User: My target is a DUF985 domain-containing protein from Gammaproteobacteria: MTDSSRRRRGASLLAATLSAGAVTAAPSVDELVRELRLEAHVEGGYYRRTYAAEDQPRVETAAGERYSMSSIFYLLTRASPTGHFHRNRSDIVHYFHLGDPITYYLLHPDGRLETVVMGQDLAAGQRLQLTVPGGIWKASSLGEGALGYGLISEAVSPGFDYADMTLGEAAALARQFPEHAALVRRLTHSSEDGKSTQGGR

The starting design is an 86-residue minibinder: GEEELERALERAENARRMFRRFRSQLARRLEAGGPRDEESIESLFRQFAEQLHDLGLPIDGVDPDGDIEAVAREIDARIAELRRRR

A model of the two together, with the target as the first chain:
């Protein structure tokens, strides 16, 4: 009889402590943008540069001098759920923070497609971290879920420079990867405005 | 040399592709309106200016008060010039 009353009081204290403020709802897109000081990104979604190695030695590359590393937050949303195909000369490590899962599509130089789901469900094989070496075409897509967003960081080495990045063009990339042409077309920007009247004549 | 010319042309053509993305995003933000969209517009201009700088095309007028169509024409002119030299 005496032991059961102590367990009940202990459980009551824990419940009261937890109910007083231990559980909060997941943040909204607006809260993430505000609290992390994210900015709208030219490719859609939101980002912020979090680090550039200004006080470390620079790295020489074939395309010029770079910081040794840089990093960003990146937020995909239901309104902008696609990271379209692009390639970088630098290595990029992706870190999943929170939100709905994000599927990454990697087109390797040998023609192989690799698919990785980033997220927190480790039992389902989701990954918290993904390294994409330089030279690999990468796209991403926000997966199904209740939150409607996915938040990651990217660490880039050598540090990010737009001269190292190439946006995928649908026709060219589909010719390079004919076995994945449908995927490529879904995950590249429309090329309608990309046609050059100078080159086409 | 020839390798530098080809790299410059690739960068200028990349800038044209990035300009189209920038213009699309700018139009979306102008349609939405509101105070958060004003900060977004300024951010898009800073990002595009950074893109041009990194690509070796430090073109003036990349700001909300500037003429973005003049910027587009300068990118196109650069591409045409590089193609003539190739």
């Amino acid at each position: 009889m005496t032991d059961s009353s102590r367990r009940r009081r202990g459980a009551s204290l824990l419940a009261a402590t937890l109910s007083a403020g231990a559980v909060t709802a997941a943040p909204s897109v607006d809260e993430l943008v505000r609290e992390l000081r994210l900015e709208a990104h030219v490719e859609g979604g939101y980002y912020r540069r979090t680090y550039a190695a200004e006080d470390q030695p620079r790295v020489e590359t074939a395309a010029g001098e770079r910081y040794s590393m840089s990093s960003i937050f990146y937020l995909l949303t239901r309104a902008s759920p696609t990271g379209h195909f692009h390639r970088n000369r630098s290595d990029i490590v992706h870190y999943f923070h929170l939100g709905d899962p994000i599927t990454y599509y990697l087109l390797h130089p040998d023609g192989r497609l690799e698919t990785v789901v980033m997220g927190q469900d480790l039992a389902a094989g989701q990954r918290l971290q993904l390294t994409v070496p330089g030279g690999i075409w990468k796209a991403s897509s926000l997966g199904e879920g209740a939150l409607g967003y996915g938040l990651i960081s990217e660490a880039v080495s050598p540090g990010f420079d737009y001269a190292d990045m190439t946006l995928g063009e649908a026709a060219a990339l589909a010719r390079q990867f004919p076995e994945h042409a449908a995927l490529v077309r879904r995950l590249t920007h429309s090329s309608e405005d990309g046609k050059s009247t100078q080159g086409g004549r | 040399g020839e390798e530098e010319l080809e790299r410059a042309l690739e960068r200028a053509e990349n800038a044209r592709r990035m300009f189209r993305r920038f213009r699309s995003q700018l139009a979306r933000r102008l349609e939405a309106g509101g105070p958060r969209d004003e900060e977004s517009i300024e951010s898009l201009f800073r990002q595009f200016a950074e893109q041009l700088h990194d690509l070796g095309l430090p073109i003036d007028g990349v700001d909300p008060d500037g003429d973005i169509e003049a910027v587009a024409r300068e990118i196109d002119a650069r591409i045409a010039e590089l193609r003539r030299r190739r």

How does it sit?

Model: Two helices form the interface. On the binder's first, N14 hydrogen-bonds to the backbone of target M165, and R21 pairs with target E43. On its second, Q47 bonds to the backbone of target A40 and V42, while binder E50, Q51 and D54 surround target Y162. All structures and binding effects here are predicted, not measured.

User: How would the binder fare with R20->H/Q51->E?

Model: Likely far worse. Originally, R20 rests against target G194 and Q51 against target Y162. The mutant has no reliable pose. Burying a charge beside that aromatic ring may be costly, but neither substitution is tested alone.

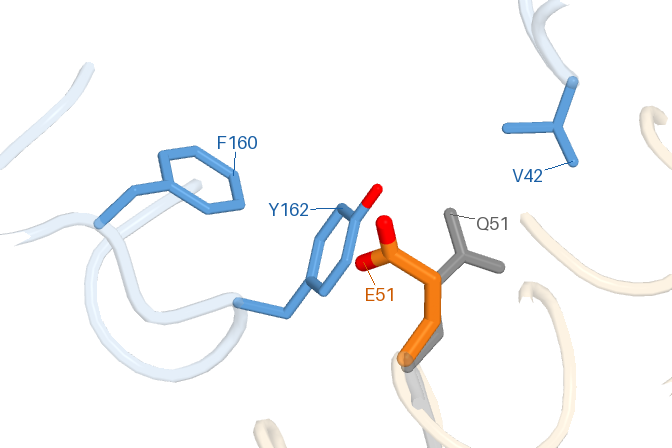
Q51->E overlaid on the earlier pose near target V42, F160 and Y162, with the old side chain gray, the new orange and the target blue. Only one of the repeated predictions is pictured each time, with dashes for its possible hydrogen bonds; the text counts only contacts that most of the models share.

User: Would R16->L be a step backward?

Model: No, the prediction is more like standing still. Neither side chain at this first-helix position keeps steady contact with the target, and the starting design stays.

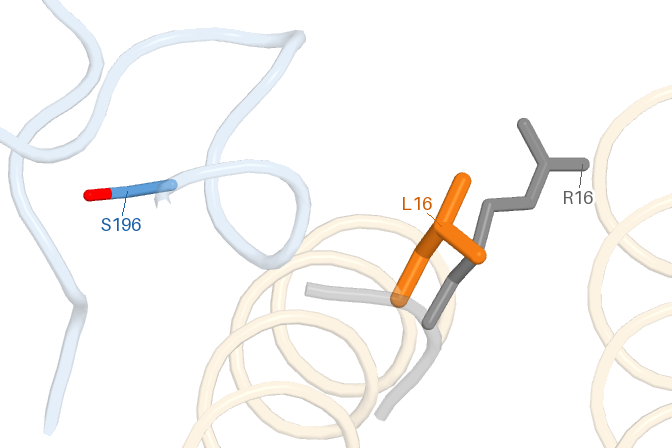
R16->L with target S196.

User: Would E50->V/D54->H hurt how the binder sticks?

Model: Yes, it's predicted to hurt badly, leaving no dependable pose. Valine cannot keep E50's salt bridge to target R49, and histidine replaces an aspartate bonded to the backbone of target Y162. Either change could be responsible.

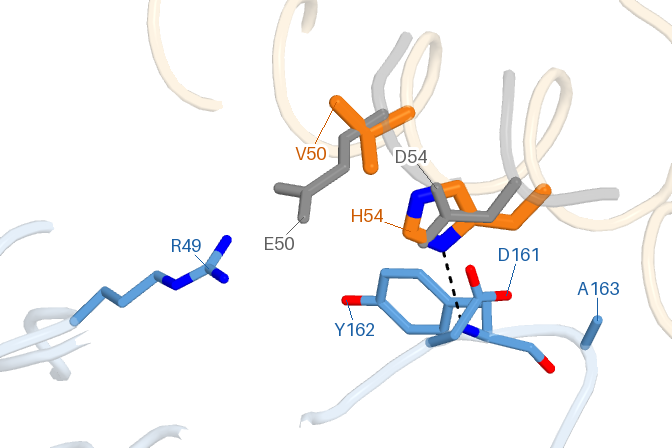
E50->V/D54->H with target R49, D161, Y162 and A163.

User: Would Q47->N/E50->D disrupt binding?

Model: Yes, predicted binding is severely disrupted, with no clear placement. Both side chains keep their chemistry but lose a carbon, so they may fall short of the target's A40 and V42 backbone and its R49.

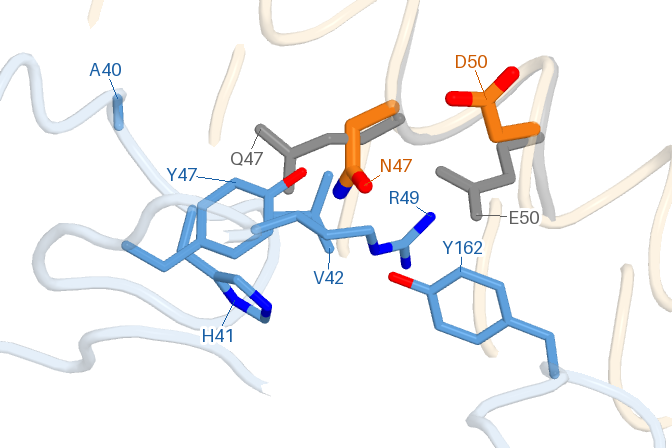
Q47->N/E50->D overlaid on the earlier pose near target A40, V42 and R49.

User: Is it a worse binder after N14->H?

Model: Yes, it is expected to bind far worse, and no convincing pose emerges. The bulkier ring may not fit where asparagine bonds to the backbone of target M165.

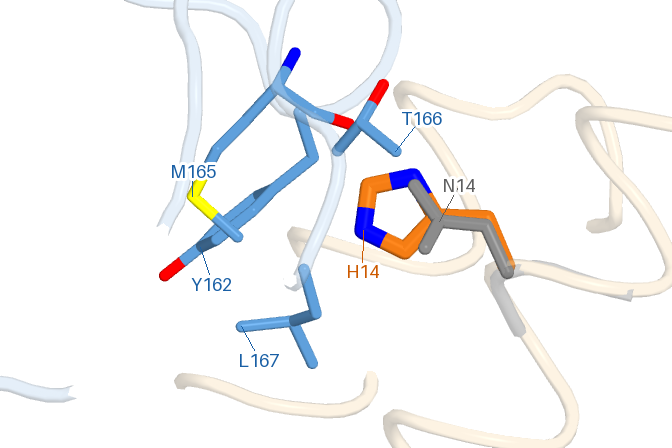
N14->H overlaid on the earlier pose near target M165, T166 and L167.

User: Were the binder to carry R11->F, how would it compare?

Model: Likely on par with the start. On the first helix, arginine grazes target A63 and A163, whereas phenylalanine settles against A163. Binder R21 loses some contact with target E43, possibly offsetting that gain.

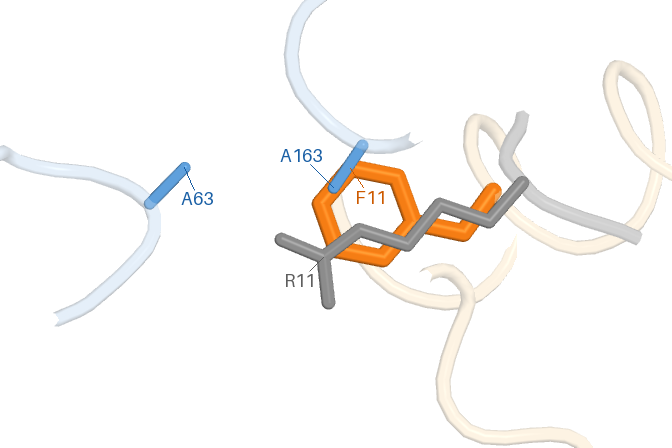
R11->F with target A63 and A163.

User: Would Q51->M set the binder back?

Model: No, it is a predicted step forward and becomes the best design so far. Both residues lie against target Y162, but nonpolar methionine may suit the ring better. Binder L55 also gains contact with target A163, and binder R21 a salt bridge to target D193, though some other contacts drop away.

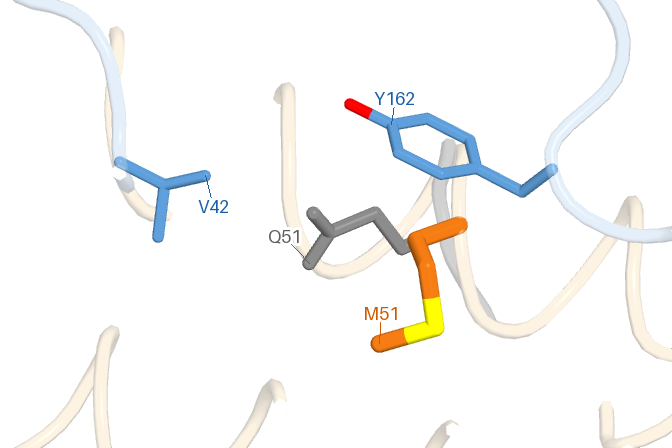
Q51->M with target V42 and Y162.

User: Would adding Q47->L hurt?

Model: No, likely no real effect. Leucine gives up glutamine's bonds to the target backbone but nestles among target H41, V42, Y47 and Y162. Nonpolar contact seems to compensate, and the design keeps Q47.

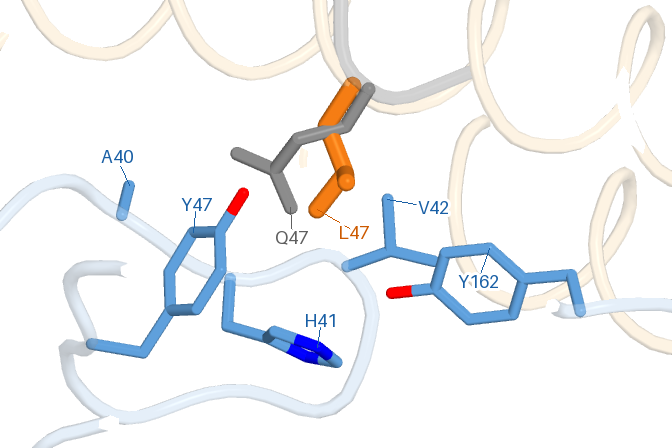
Q47->L with target H41, V42, Y47 and Y162.

User: Would M51->L disrupt the interaction?

Model: No, modelled binding looks undisturbed. Leucine covers target Y162 as methionine does, suggesting that the sulfur is dispensable. The binder retains M51.

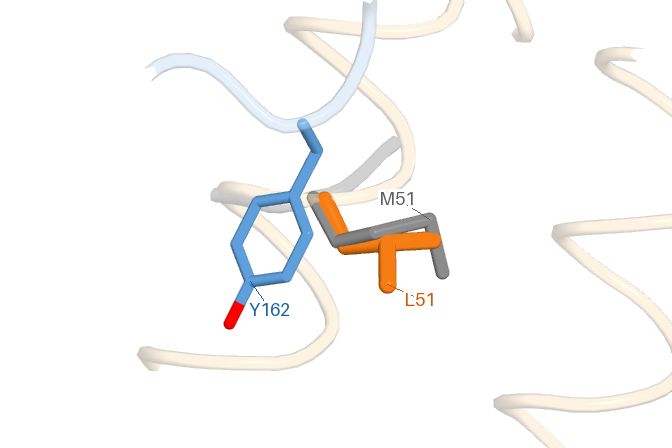
M51->L with target Y162.

User: Is the N14->I/Q47->W mutant worse than the best design so far?

Model: Yes, it is predicted to bind worse. Isoleucine touches target Y162 and A163 but loses the backbone bonds that N14 now makes to target M165 and L167. Tryptophan trades Q47's backbone bonds for a hydrogen bond to target Y162. The pose shifts, and the blame cannot be divided.

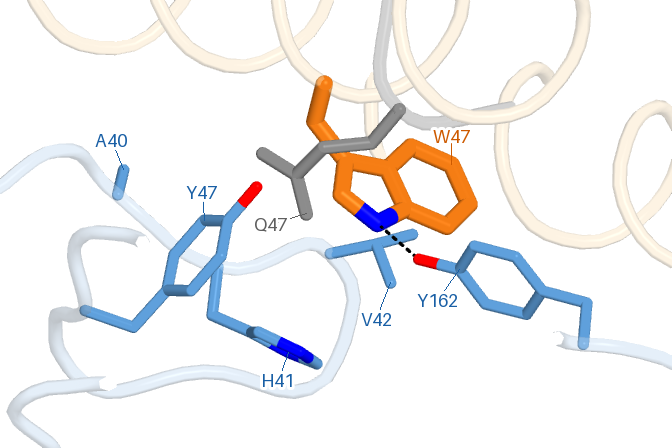
Q47->W with target V42, Y47 and Y162.

User: How would N14->R fare?

Model: Likely worse. Arginine bonds to the target backbone at Y162 and M165 instead of M165 and L167, and binder R17 and M18 lose contacts along that strand. As with histidine, a larger residue seems to fit less well than asparagine.

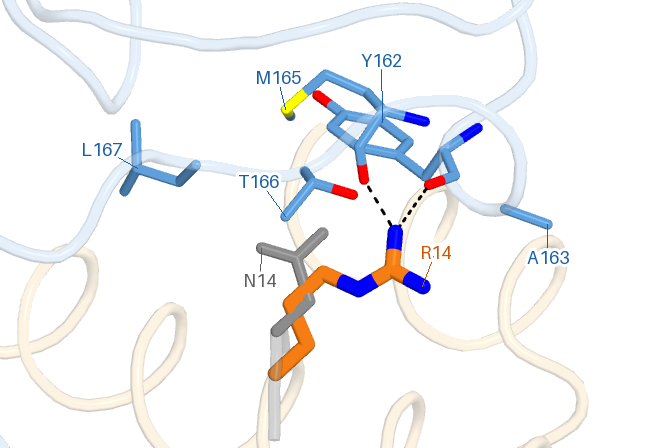
N14->R with target Y162, M165 and L167.

User: Would L44->Y be a step backward?

Model: No, predicted binding stays about level. On the second helix, tyrosine keeps leucine's contact with target V42 and adds target A40. Lost bonds to target L167 and D193 elsewhere may cancel the benefit.

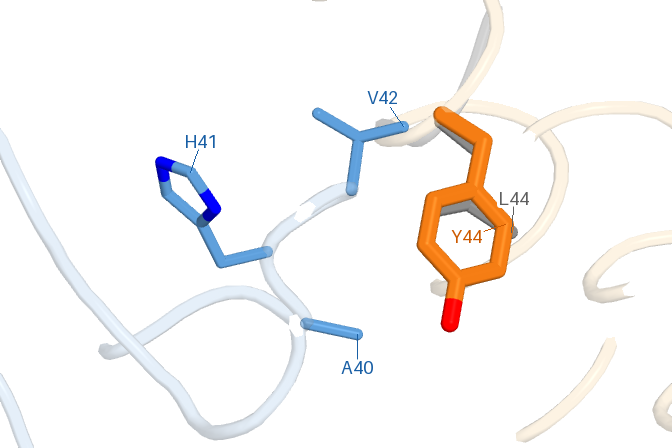
L44->Y with target A40, H41 and V42.

User: Would R11->N/M51->Q weaken the binder's hold?

Model: No, little effect is expected. Asparagine, like arginine, only brushes target A163, and glutamine still meets target Y162. The contacts don't explain why undoing the earlier gain costs so little here, which tempers the case for methionine. The best design so far still carries M51.

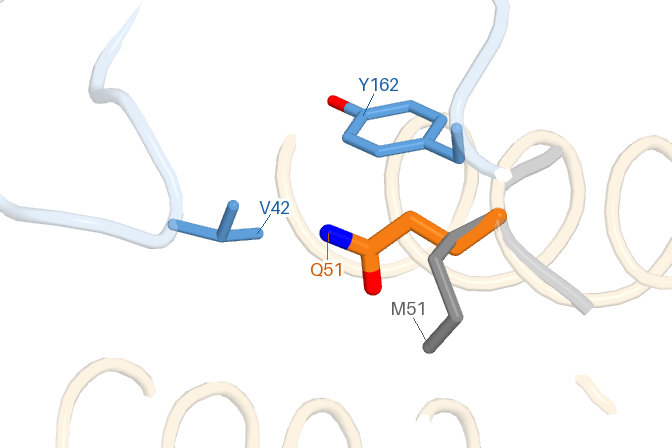
M51->Q with target V42 and Y162.

User: Would R11->K/M51->E disrupt binding?

Model: Yes, computed binding suffers greatly, and the pose is uncertain. Lysine preserves the charge at a peripheral position, while glutamate puts an acid where methionine meets target Y162. Both mutants carrying E51 fare far worse, making it the likelier cause, though it is never isolated.

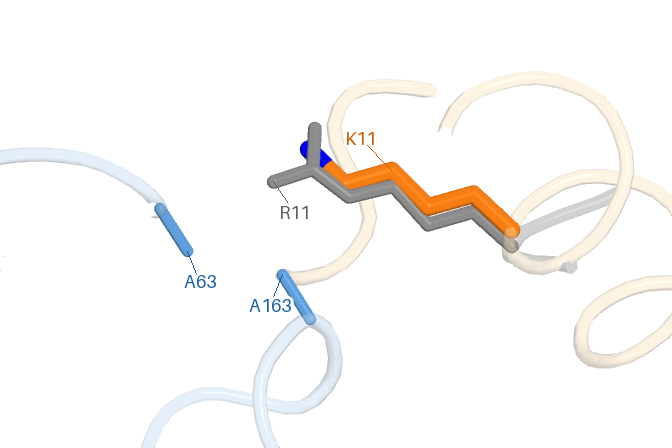
R11->K overlaid on the earlier pose near target A63 and A163.

User: Is the binder worse after R29->K?

Model: No, it is predicted to bind about the same. Either positive side chain on the first helix only skims target A40, and the binder keeps R29.

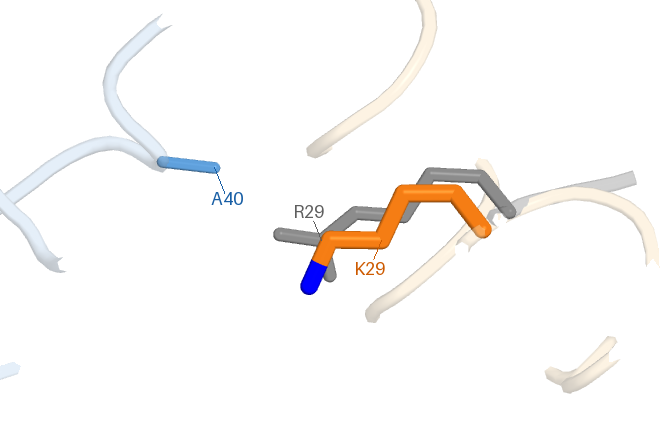
R29->K with target A40.

User: Were it to carry R21->L/S40->Q, how would it fare?

Model: Likely better, and this becomes the best design so far. Leucine gives up arginine's hydrogen bond to target H189 and salt bridge to target D193, tucking against target E43, L167 and H189. On the second helix, serine hardly reaches target A40, but the longer glutamine bonds to the backbone of target L38 and A40. Binder R29 also gains a hydrogen bond to target Y46. Closer packing, new bonds or both could explain the gain.

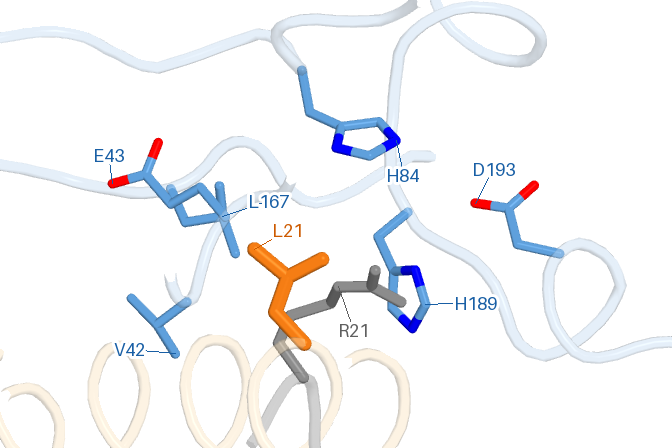
R21->L with target E43, L167, H189 and D193.

User: Would S24->D/D54->A be a step backward from there?

Model: No, the prediction is about level, so neither is kept. On the first helix, aspartate turns serine's glancing contact with target H189 into a hydrogen bond. Alanine removes a negative charge near target D161 but forfeits the backbone bond to target Y162, and binder E50 loses its salt bridge. These changes may balance out.

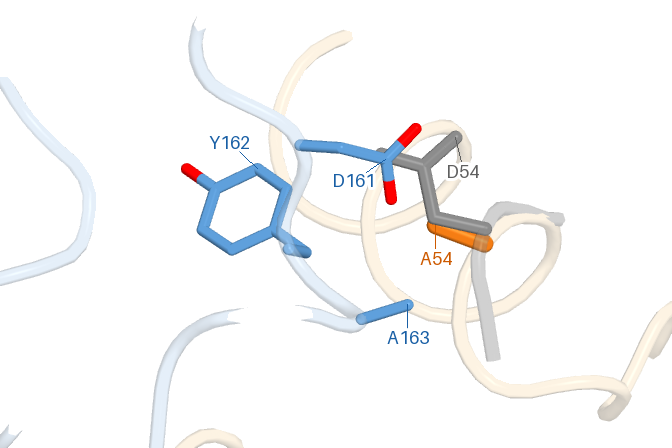
D54->A with target D161, Y162 and A163.

User: Which design is best overall?

Model: The one carrying R21->L/S40->Q/Q51->M, predicted to bind far better than the start, with a confidently modelled interface: GEEELERALERAENARRMFRLFRSQLARRLEAGGPRDEEQIESLFRQFAEMLHDLGLPIDGVDPDGDIEAVAREIDARIAELRRRR

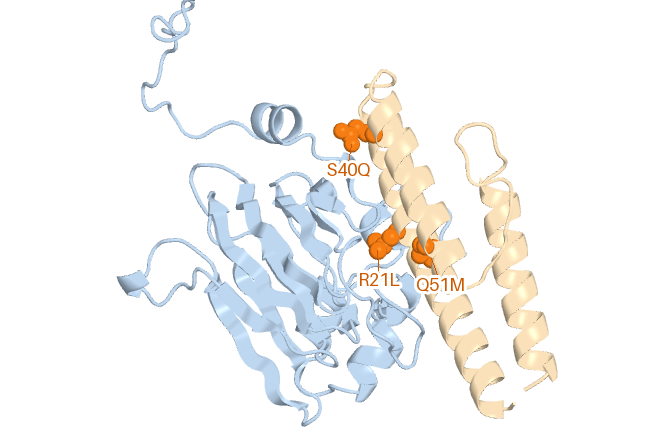
The final complex, with the target pale blue, the binder pale orange and the side chains changed by R21->L/S40->Q/Q51->M as orange spheres.

User: What does this target want from a binder?

Model: The predictions favor amides sized to reach the target's exposed backbone: binder N14 for target M165 and L167, and binder Q40 and Q47 for the target stretch from L38 to V42, although leucine serves about as well at 47. They also favor methionine or leucine at binder position 51 against target Y162, and leucine at 21 against target L167 and H189. Binder L21 and Q40 are supported only as a pair.

Binder positions 11, 16, 29 and 44 tolerate the single substitutions tried. The predictions argue against larger residues at 14 and, less directly, glutamate at 51. They also disfavor shortening binder Q47 and E50 together, or combining valine at 50 with histidine at 54.